Minibinder variants against a Magnetobacterium RNA 2',3'-cyclic phosphodiesterase

The target was an RNA 2',3'-cyclic phosphodiesterase from Magnetobacterium. Its site consisted mostly of strands and neighbouring loops, with aromatic and aliphatic side chains set among basic ones.

Target sequence: MKTRAFIAVNIVEPVRLEIDSVIAPMRQTYRGVKWVKRENLHLTLKFLGDVDQGQIRRVEFALQGVCDLHRPFDVVLRAVGGFPNLKQPKVLWIGLENDTNLQRLHRDIDAALSDVGFTREDKPFSAHLTIGRLRDGDNSTNLAEKLTPLKTKNFGLSPVSAIALLSSRLKQGGPIYSVIREFPLSG

Starting minibinder, 93 residues: MKTFEEYADLLSKAPNKEEAKKIAKEFEEDYPEAIKELDKILSFEEDDPGYHAMKAYNKLLDKYSKEEVDKSINALFKFGGGSKDGIKSILEQ

Folding the sequences together gives this model.
């Protein structure tokens, strides 16, 4: 039996609320955007795809080893951006500042999982938090103008004290995430 | 054989989905690996579309300019390439 799994960092509640306070007013006006639910806001480190129980156990062992070597750290969530750009965005995200330790953690996770059989990332990790996606053919009038003031908004500091291995199930209302296991940063 | 930039221009100027389909088919024949990465960007991945799109985008920027990659993405998205089926939604009408 295979499980769709990924590795992520959770965002602390005060930052989640600040992000949601910005998104909530826009949900009604910009219905052409599929907004990420407040409870689903997270920073993805690596997707694993469909994995069996043996692979999950090997991943858990590898993640424990990495997390034993990393101390807790902080990241700052700042600036709404758009992919491929903010003028004609297809995906909306929040960027990170002060993410050097997150980059090191990601690099070590990626290396450890390569030893267990997962494909290495070719490119530098681009840390971001997805907040929404424009639907096919969407023409959200004035969306770029509404996002412009948010290009410099600081959503706050989020301590990173653990990573999570999560499972995903796609339902009619979007993905439902369940925690397989959390791994404290104890270095 | 047309360049990636020429395909991006043709797609951006395509007057309708039928012409976009013809251009996209030729583009795929000439640049199959690039179309594969564009498909990852354009497919409707509900599990963190930003993560998947950014990964594929960075891979494309190794070979192609930001301008031509962005132009291709915007043009294909306009013709329905941002659906669950990605570029297949354009090619298979």
């Amino acid at each position: 039996m295979k499980t769709r799994a990924f590795i992520a960092v959770n965002i602390v509640e005060p930052v989640r609320l600040e992000i949601d306070s910005v998104i909530a007013p826009m949900r009604q006006t910009y219905r052409g955007v599929k907004w990420v639910k407040r409870e689903n806001l997270h920073l993805t480190l690596k997707f694993l795809g469909d994995v069996d129980q043996g692979q999950i156990r090997r991943v858990e062992f590898a993640l424990q080893g990495v997390c034993d070597l990393h101390r807790p750290f902080d990241v700052v969530l700042r600036a709404v951006g758009g992919f491929p750009n903010l003028k004609q965005p297809k995906v909306l995200w929040i960027g990170l500042e002060n993410d050097t330790n997150l980059q090191r953690l990601h690099r070590d996770i990626d290396a450890a999982l390569s030893d267990v059989g997962f494909t290495r990332e070719d490119k530098p990790f681009s840390a971001h938090l997805t907040i929404g996606r424009l639907r096919d053919g969407d023409n959200s009038t004035n969306l770029a103008e509404k996002l412009t003031p948010l290009k410099t908004k600081n959503f706050g500091l989020s301590p990173v004290s653990a990573i999570a291995l999560l499972s995903s199930r796609l339902k009619q209302g979007g993905p439902i995430y369940s925690v397989i296991r959390e791994f404290p940063l104890s270095g | 054989m047309k360049t990636f930039e020429e395909y991006a221009d043709l797609l951006s100027k395509a007057p309708n989905k039928e012409e976009a389909k013809k251009i996209a088919k030729e583009f795929e024949e000439d640049y199959p690996e690039a179309i594969k990465e564009l498909d990852k960007i354009l497919s409707f991945e509900e599990d963190d579309p930003g993560y998947h799109a950014m990964k594929a985008y960075n891979k494309l920027l190794d070979k192609y300019s930001k301008e031509e990659v962005d132009k291709s993405i915007n043009a294909l998205f306009k013709f329905g390439g941002g659906s669950k089926d990605g570029i297949k939604s354009i090619l298979e009408q």

The binder met the site through the end of helix 3, the acidic loop after it, and helices 4 and 5. All structures and binding outcomes here were computed, not measured.

The first variant combined D47V and Y51E, and predicted binding was diminished. V47 lay against target F6 and F47 but could not keep the aspartate's salt bridge to target R4 or hydrogen bond to S168. E51 retained only target F47 among the tyrosine's partners, losing hydrogen bonds to E121 and H128. Either change could have been responsible.

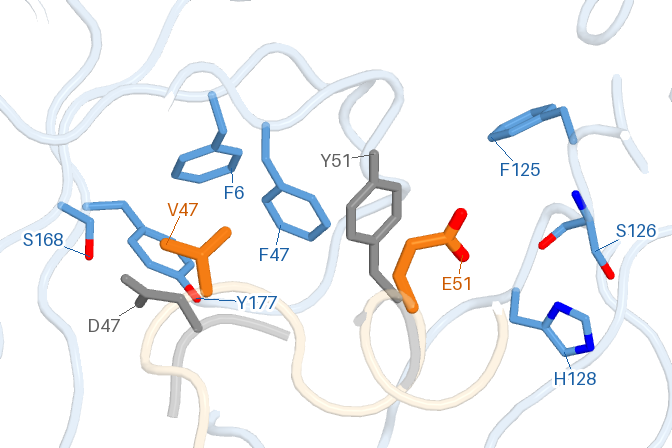
Y51E and D47V, with old side chains in gray, new ones in orange, and target residues including F6, F47, H128 and S168 in blue. Here and below, any dashes link polar atoms that lie close in one sampled model; only those that persist from model to model count as bonds in the text.

The D47N, Y57L and F77Y variant was expected to bind far less tightly than the starting design. The original residues had touched target R4, F83 and K90, respectively, so the changes spanned the site. The variant could not be placed reliably, leaving the cause unresolved.

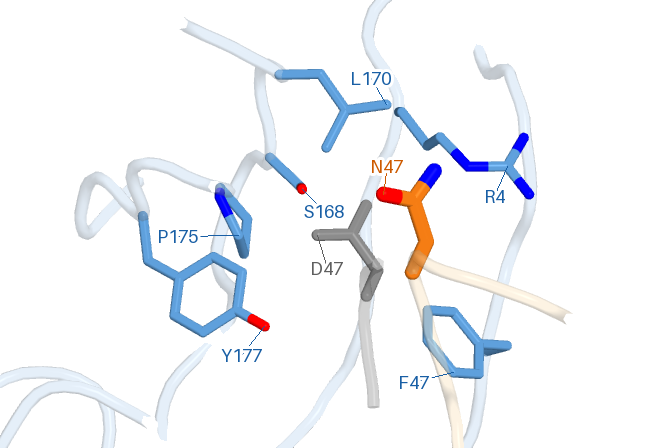
D47N near target R4, F47, S168 and Y177.

Following G50I, A53L and M54E, the binder was predicted to bind more strongly, and this variant became the current lead. G50 had made backbone hydrogen bonds to target H128 and T130, whereas I50 rested against W93 and H128. L53 kept the alanine's contact with target F83 and also reached V91. M54 had packed against target F83 and S126, but E54 only grazed the surface. Fuller hydrophobic packing may have outweighed the lost contacts, although no change was tested alone.

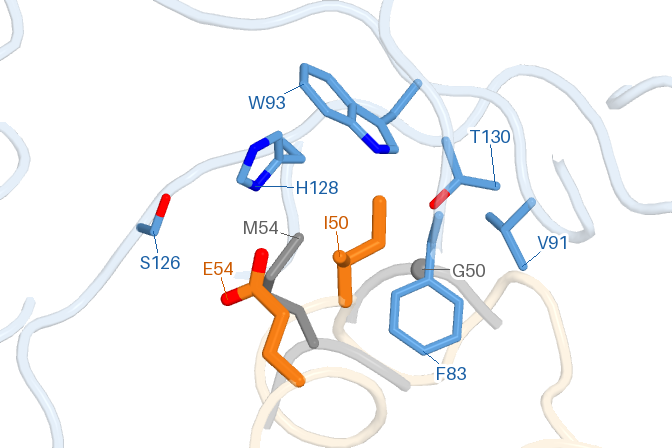
G50I and M54E with target F83, W93, S126 and H128.

Next came D70L and I73K, which greatly diminished predicted binding. Binder D70 had brushed target P84, and I73 had lain against target K90. No dependable pose emerged, but placing one lysine beside another may have introduced repulsion.

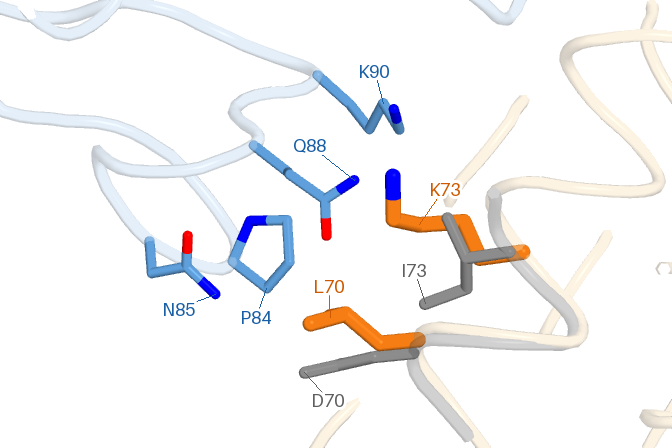
I73K and D70L laid onto the earlier design's pose, near target P84, Q88 and K90.

The E46Y variant was expected to bind much less tightly than the current lead. The glutamate had hydrogen-bonded to target N40 and Y177 while touching V36 and P175. Tyrosine kept the latter two contacts but bonded to the backbone of target K34 instead. The ring may have been a poor substitute for a flexible, charged group here.

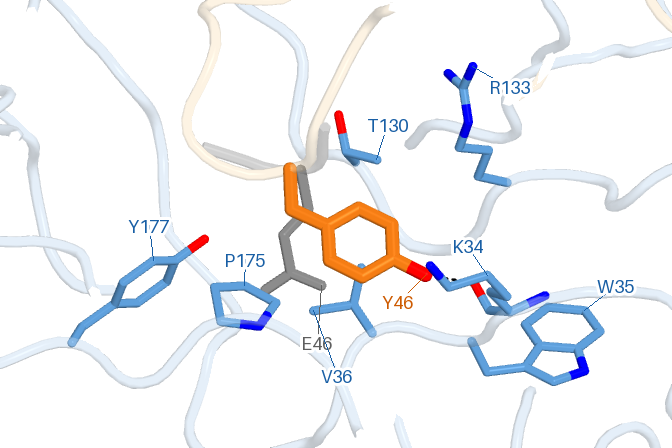
E46Y among target K34, V36, P175 and Y177.

Following D47V, I50F and Y51K, modelled binding was far weaker, with no trustworthy pose. The changes removed the carboxylate paired with target R4, enlarged the residue against target W93 and H128, and took away the ring beside target F125. Their effects could not be separated.

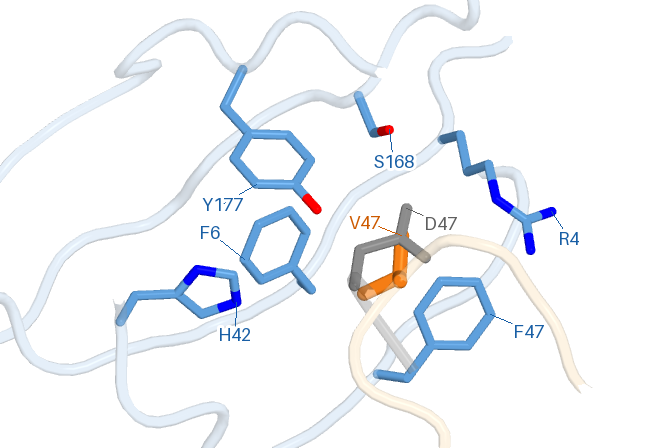
D47V beside target R4, F6, F47 and S168.

E46W was examined alone, and it reduced predicted binding. Tryptophan spread over target K34, W35, V36 and P175 but lacked the glutamate's hydrogen bonds, and binder E45 lost its salt bridge to target K34. As with tyrosine, added aromatic surface apparently did not make up for the carboxylate.

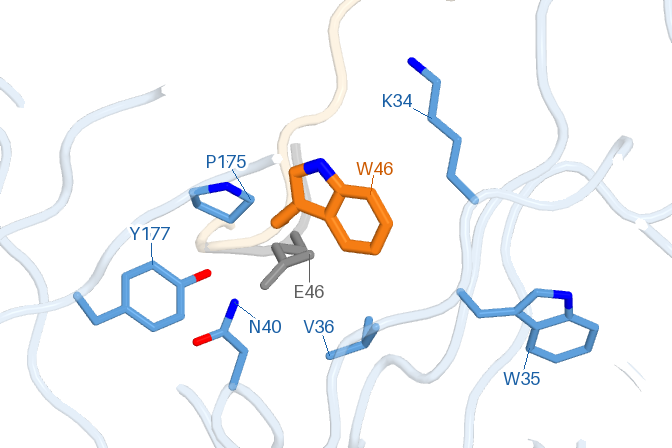
E46W with target K34, W35, V36 and N40.

The E46Q and I73F variant was predicted to bind far less tightly than the current lead. Glutamine removed the charge near target N40 and Y177, while phenylalanine added bulk where isoleucine had met target K90. Without a reliable model of the complex, neither could be singled out.

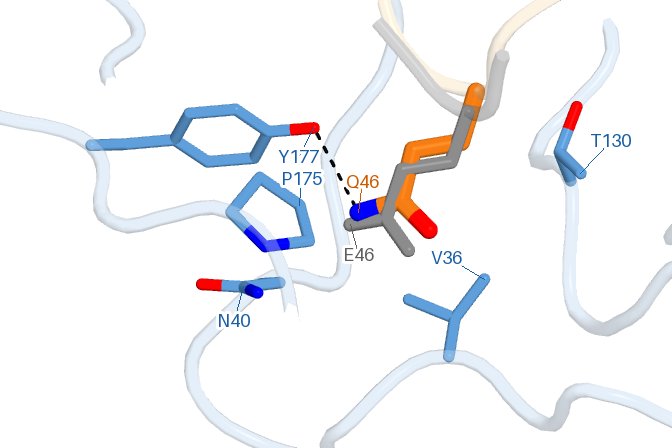
E46Q near target V36, N40, P175 and Y177.

Following N74H, the binder was expected to bind about as strongly as before, and the change was not kept. Asparagine had hydrogen-bonded to target Q88 and K90, and histidine held only K90. The bond to Q88 seemed dispensable, though contacts gained elsewhere may have compensated.

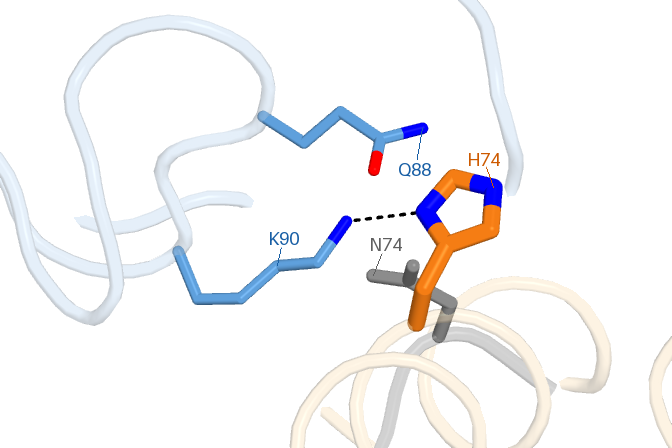
N74H beside target Q88 and K90.

D47S was then examined and left predicted binding essentially unaffected, so the aspartate stayed. Serine gave up the salt bridge to target R4 and the hydrogen bond to S168, but still touched F6 and Y177 and made a backbone hydrogen bond to target T44. This suggested that a small polar residue could serve here without a charge.

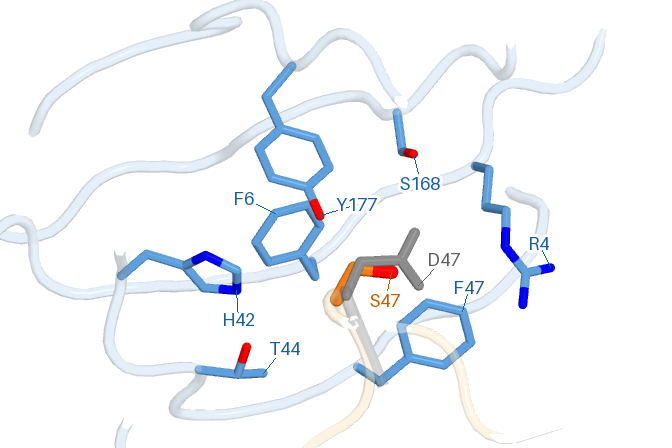
D47S among target R4, F6, T44 and Y177.

The E46A, E54P and K78R variant was expected to bind much more weakly than the current lead, and its placement was uncertain. Alanine removed the side chain that had bonded to target N40 and Y177. Binder E54 and K78 had made only glancing contacts, but proline could have distorted helix 4 regardless.

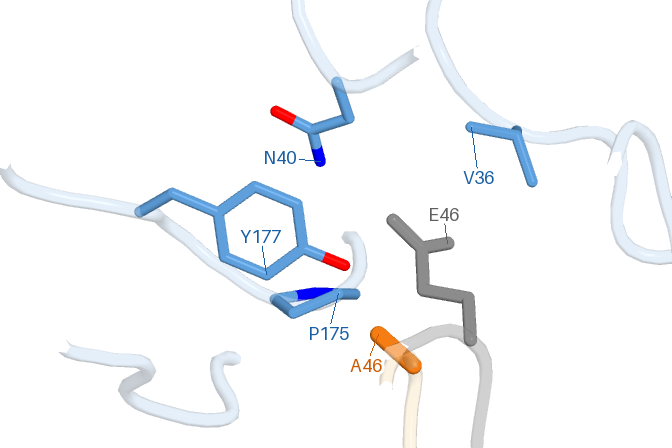
E46A laid onto the earlier design's pose, with target V36, N40, P175 and Y177.

Following E46K, D47A and F77K, computed binding was far weaker, and no credible pose was found. Two acids left the binder's loop, and helix 5 lost the ring that had leaned on target K90. The shift toward positive charge plausibly clashed with a site already rich in lysine and arginine.

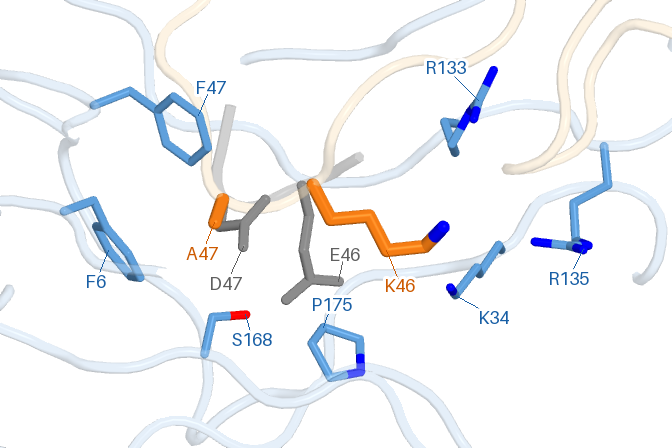
E46K and D47A laid onto the earlier design's pose, near target K34, F47, R133 and S168.

D48E was examined by itself and enhanced predicted binding, so it joined the current lead. The aspartate had scarcely reached target F47. Glutamate, longer by one methylene, packed against that ring and formed a salt bridge with target R4. Extra reach at the same charge probably helped, even though binder Y51 and H52 each lost a hydrogen bond.

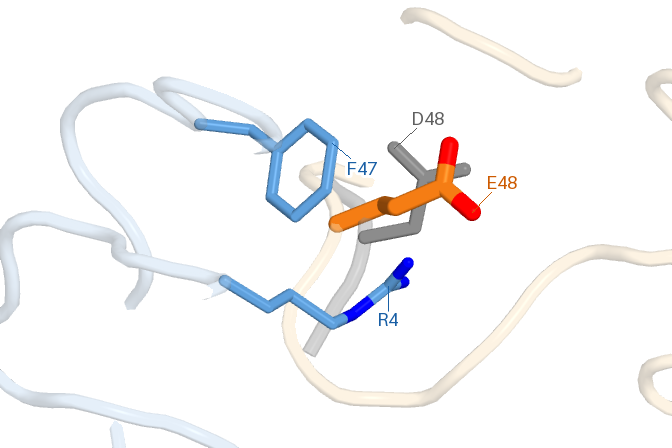
D48E beside target R4 and F47.

The I41F and L53F variant was predicted to bind far less tightly than the current lead. Both positions still touched target F83, F53 retained target V91, and F41 added a backbone hydrogen bond to target R133. These contacts did not explain the drop, though two new rings around F83 may have been crowded.

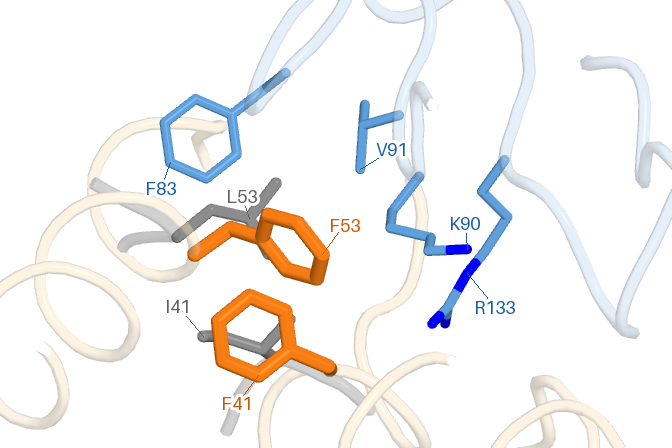
L53F and I41F with target F83, K90, V91 and R133.

Following F44W and Y57L, modelled binding was about as strong as before, and neither change was carried forward. W44 kept the phenylalanine's contacts and added packing against target T130 and R133. L57 held target F83 but lost the tyrosine's contact with P84. Both changes may have been neutral, or they may have cancelled.

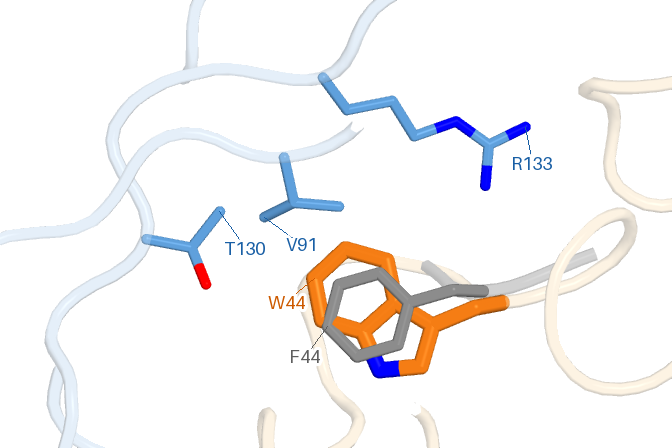
F44W near target V91, T130 and R133.

Y51E, D70K and G82I were examined together, and predicted binding was diminished. E51 touched target F125 but lost the tyrosine's hydrogen bond to target E121, which a new negative charge may have repelled. Binder position 70 remained peripheral, while I82 packed against target K90 and R133, where glycine had made little contact. Whatever that packing offered, it did not rescue the combination.

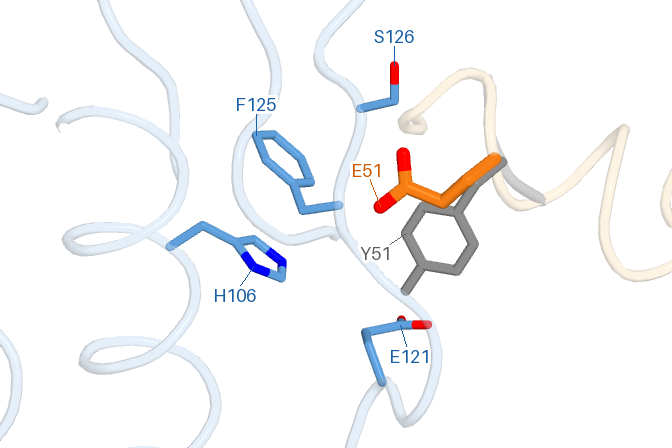
Y51E with target H106, E121, F125 and S126.

The P15K and F77W variant was expected to bind more tightly than the current lead, and replaced it. F77 had rested on target K90 and L134. W77 extended that packing to target R133 and D136 and hydrogen-bonded to the backbone of L134, R135 and G137, the last through its own backbone. Binder position 15 had no consistent target contact before or after, making the tryptophan the likelier contributor, though it was not isolated.

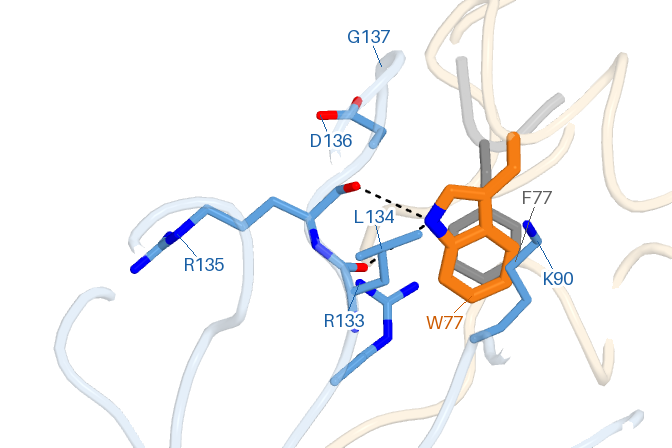
F77W beside target K90 and the stretch from R133 to G137.

That variant was the best overall. It carried P15K, D48E, G50I, A53L, M54E and F77W, had a confidently modelled interface, and was predicted to bind far better than the starting design.

Final sequence: MKTFEEYADLLSKAKNKEEAKKIAKEFEEDYPEAIKELDKILSFEEDEPIYHLEKAYNKLLDKYSKEEVDKSINALWKFGGGSKDGIKSILEQ

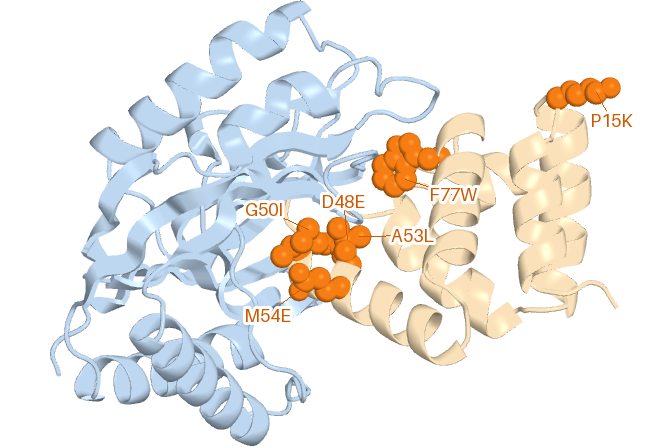
The final complex, with the target in pale blue, the binder in pale orange and side chains that differ from the start as orange spheres.

The predictions favored aliphatic side chains at binder positions 41, 50 and 53, covering target F83, V91 and W93. Around that patch they favored tryptophan at 77 along the target's R133 to G137 stretch, isoleucine at 73 against target K90, and tyrosine at 51 beside target F125, all inferred from combined changes. Single changes gave clearer evidence for the binder's loop: glutamate at 46 near target V36 and P175, a small polar residue such as aspartate or serine at 47, and glutamate at 48 reaching target F47.

The predictions tolerated histidine at binder position 74 and the pairing of W44 with L57. They disfavored aromatic residues at 46, phenylalanines at both 41 and 53, and combinations that put a charge at 51, lysine at 73 or 77, or proline within helix 4.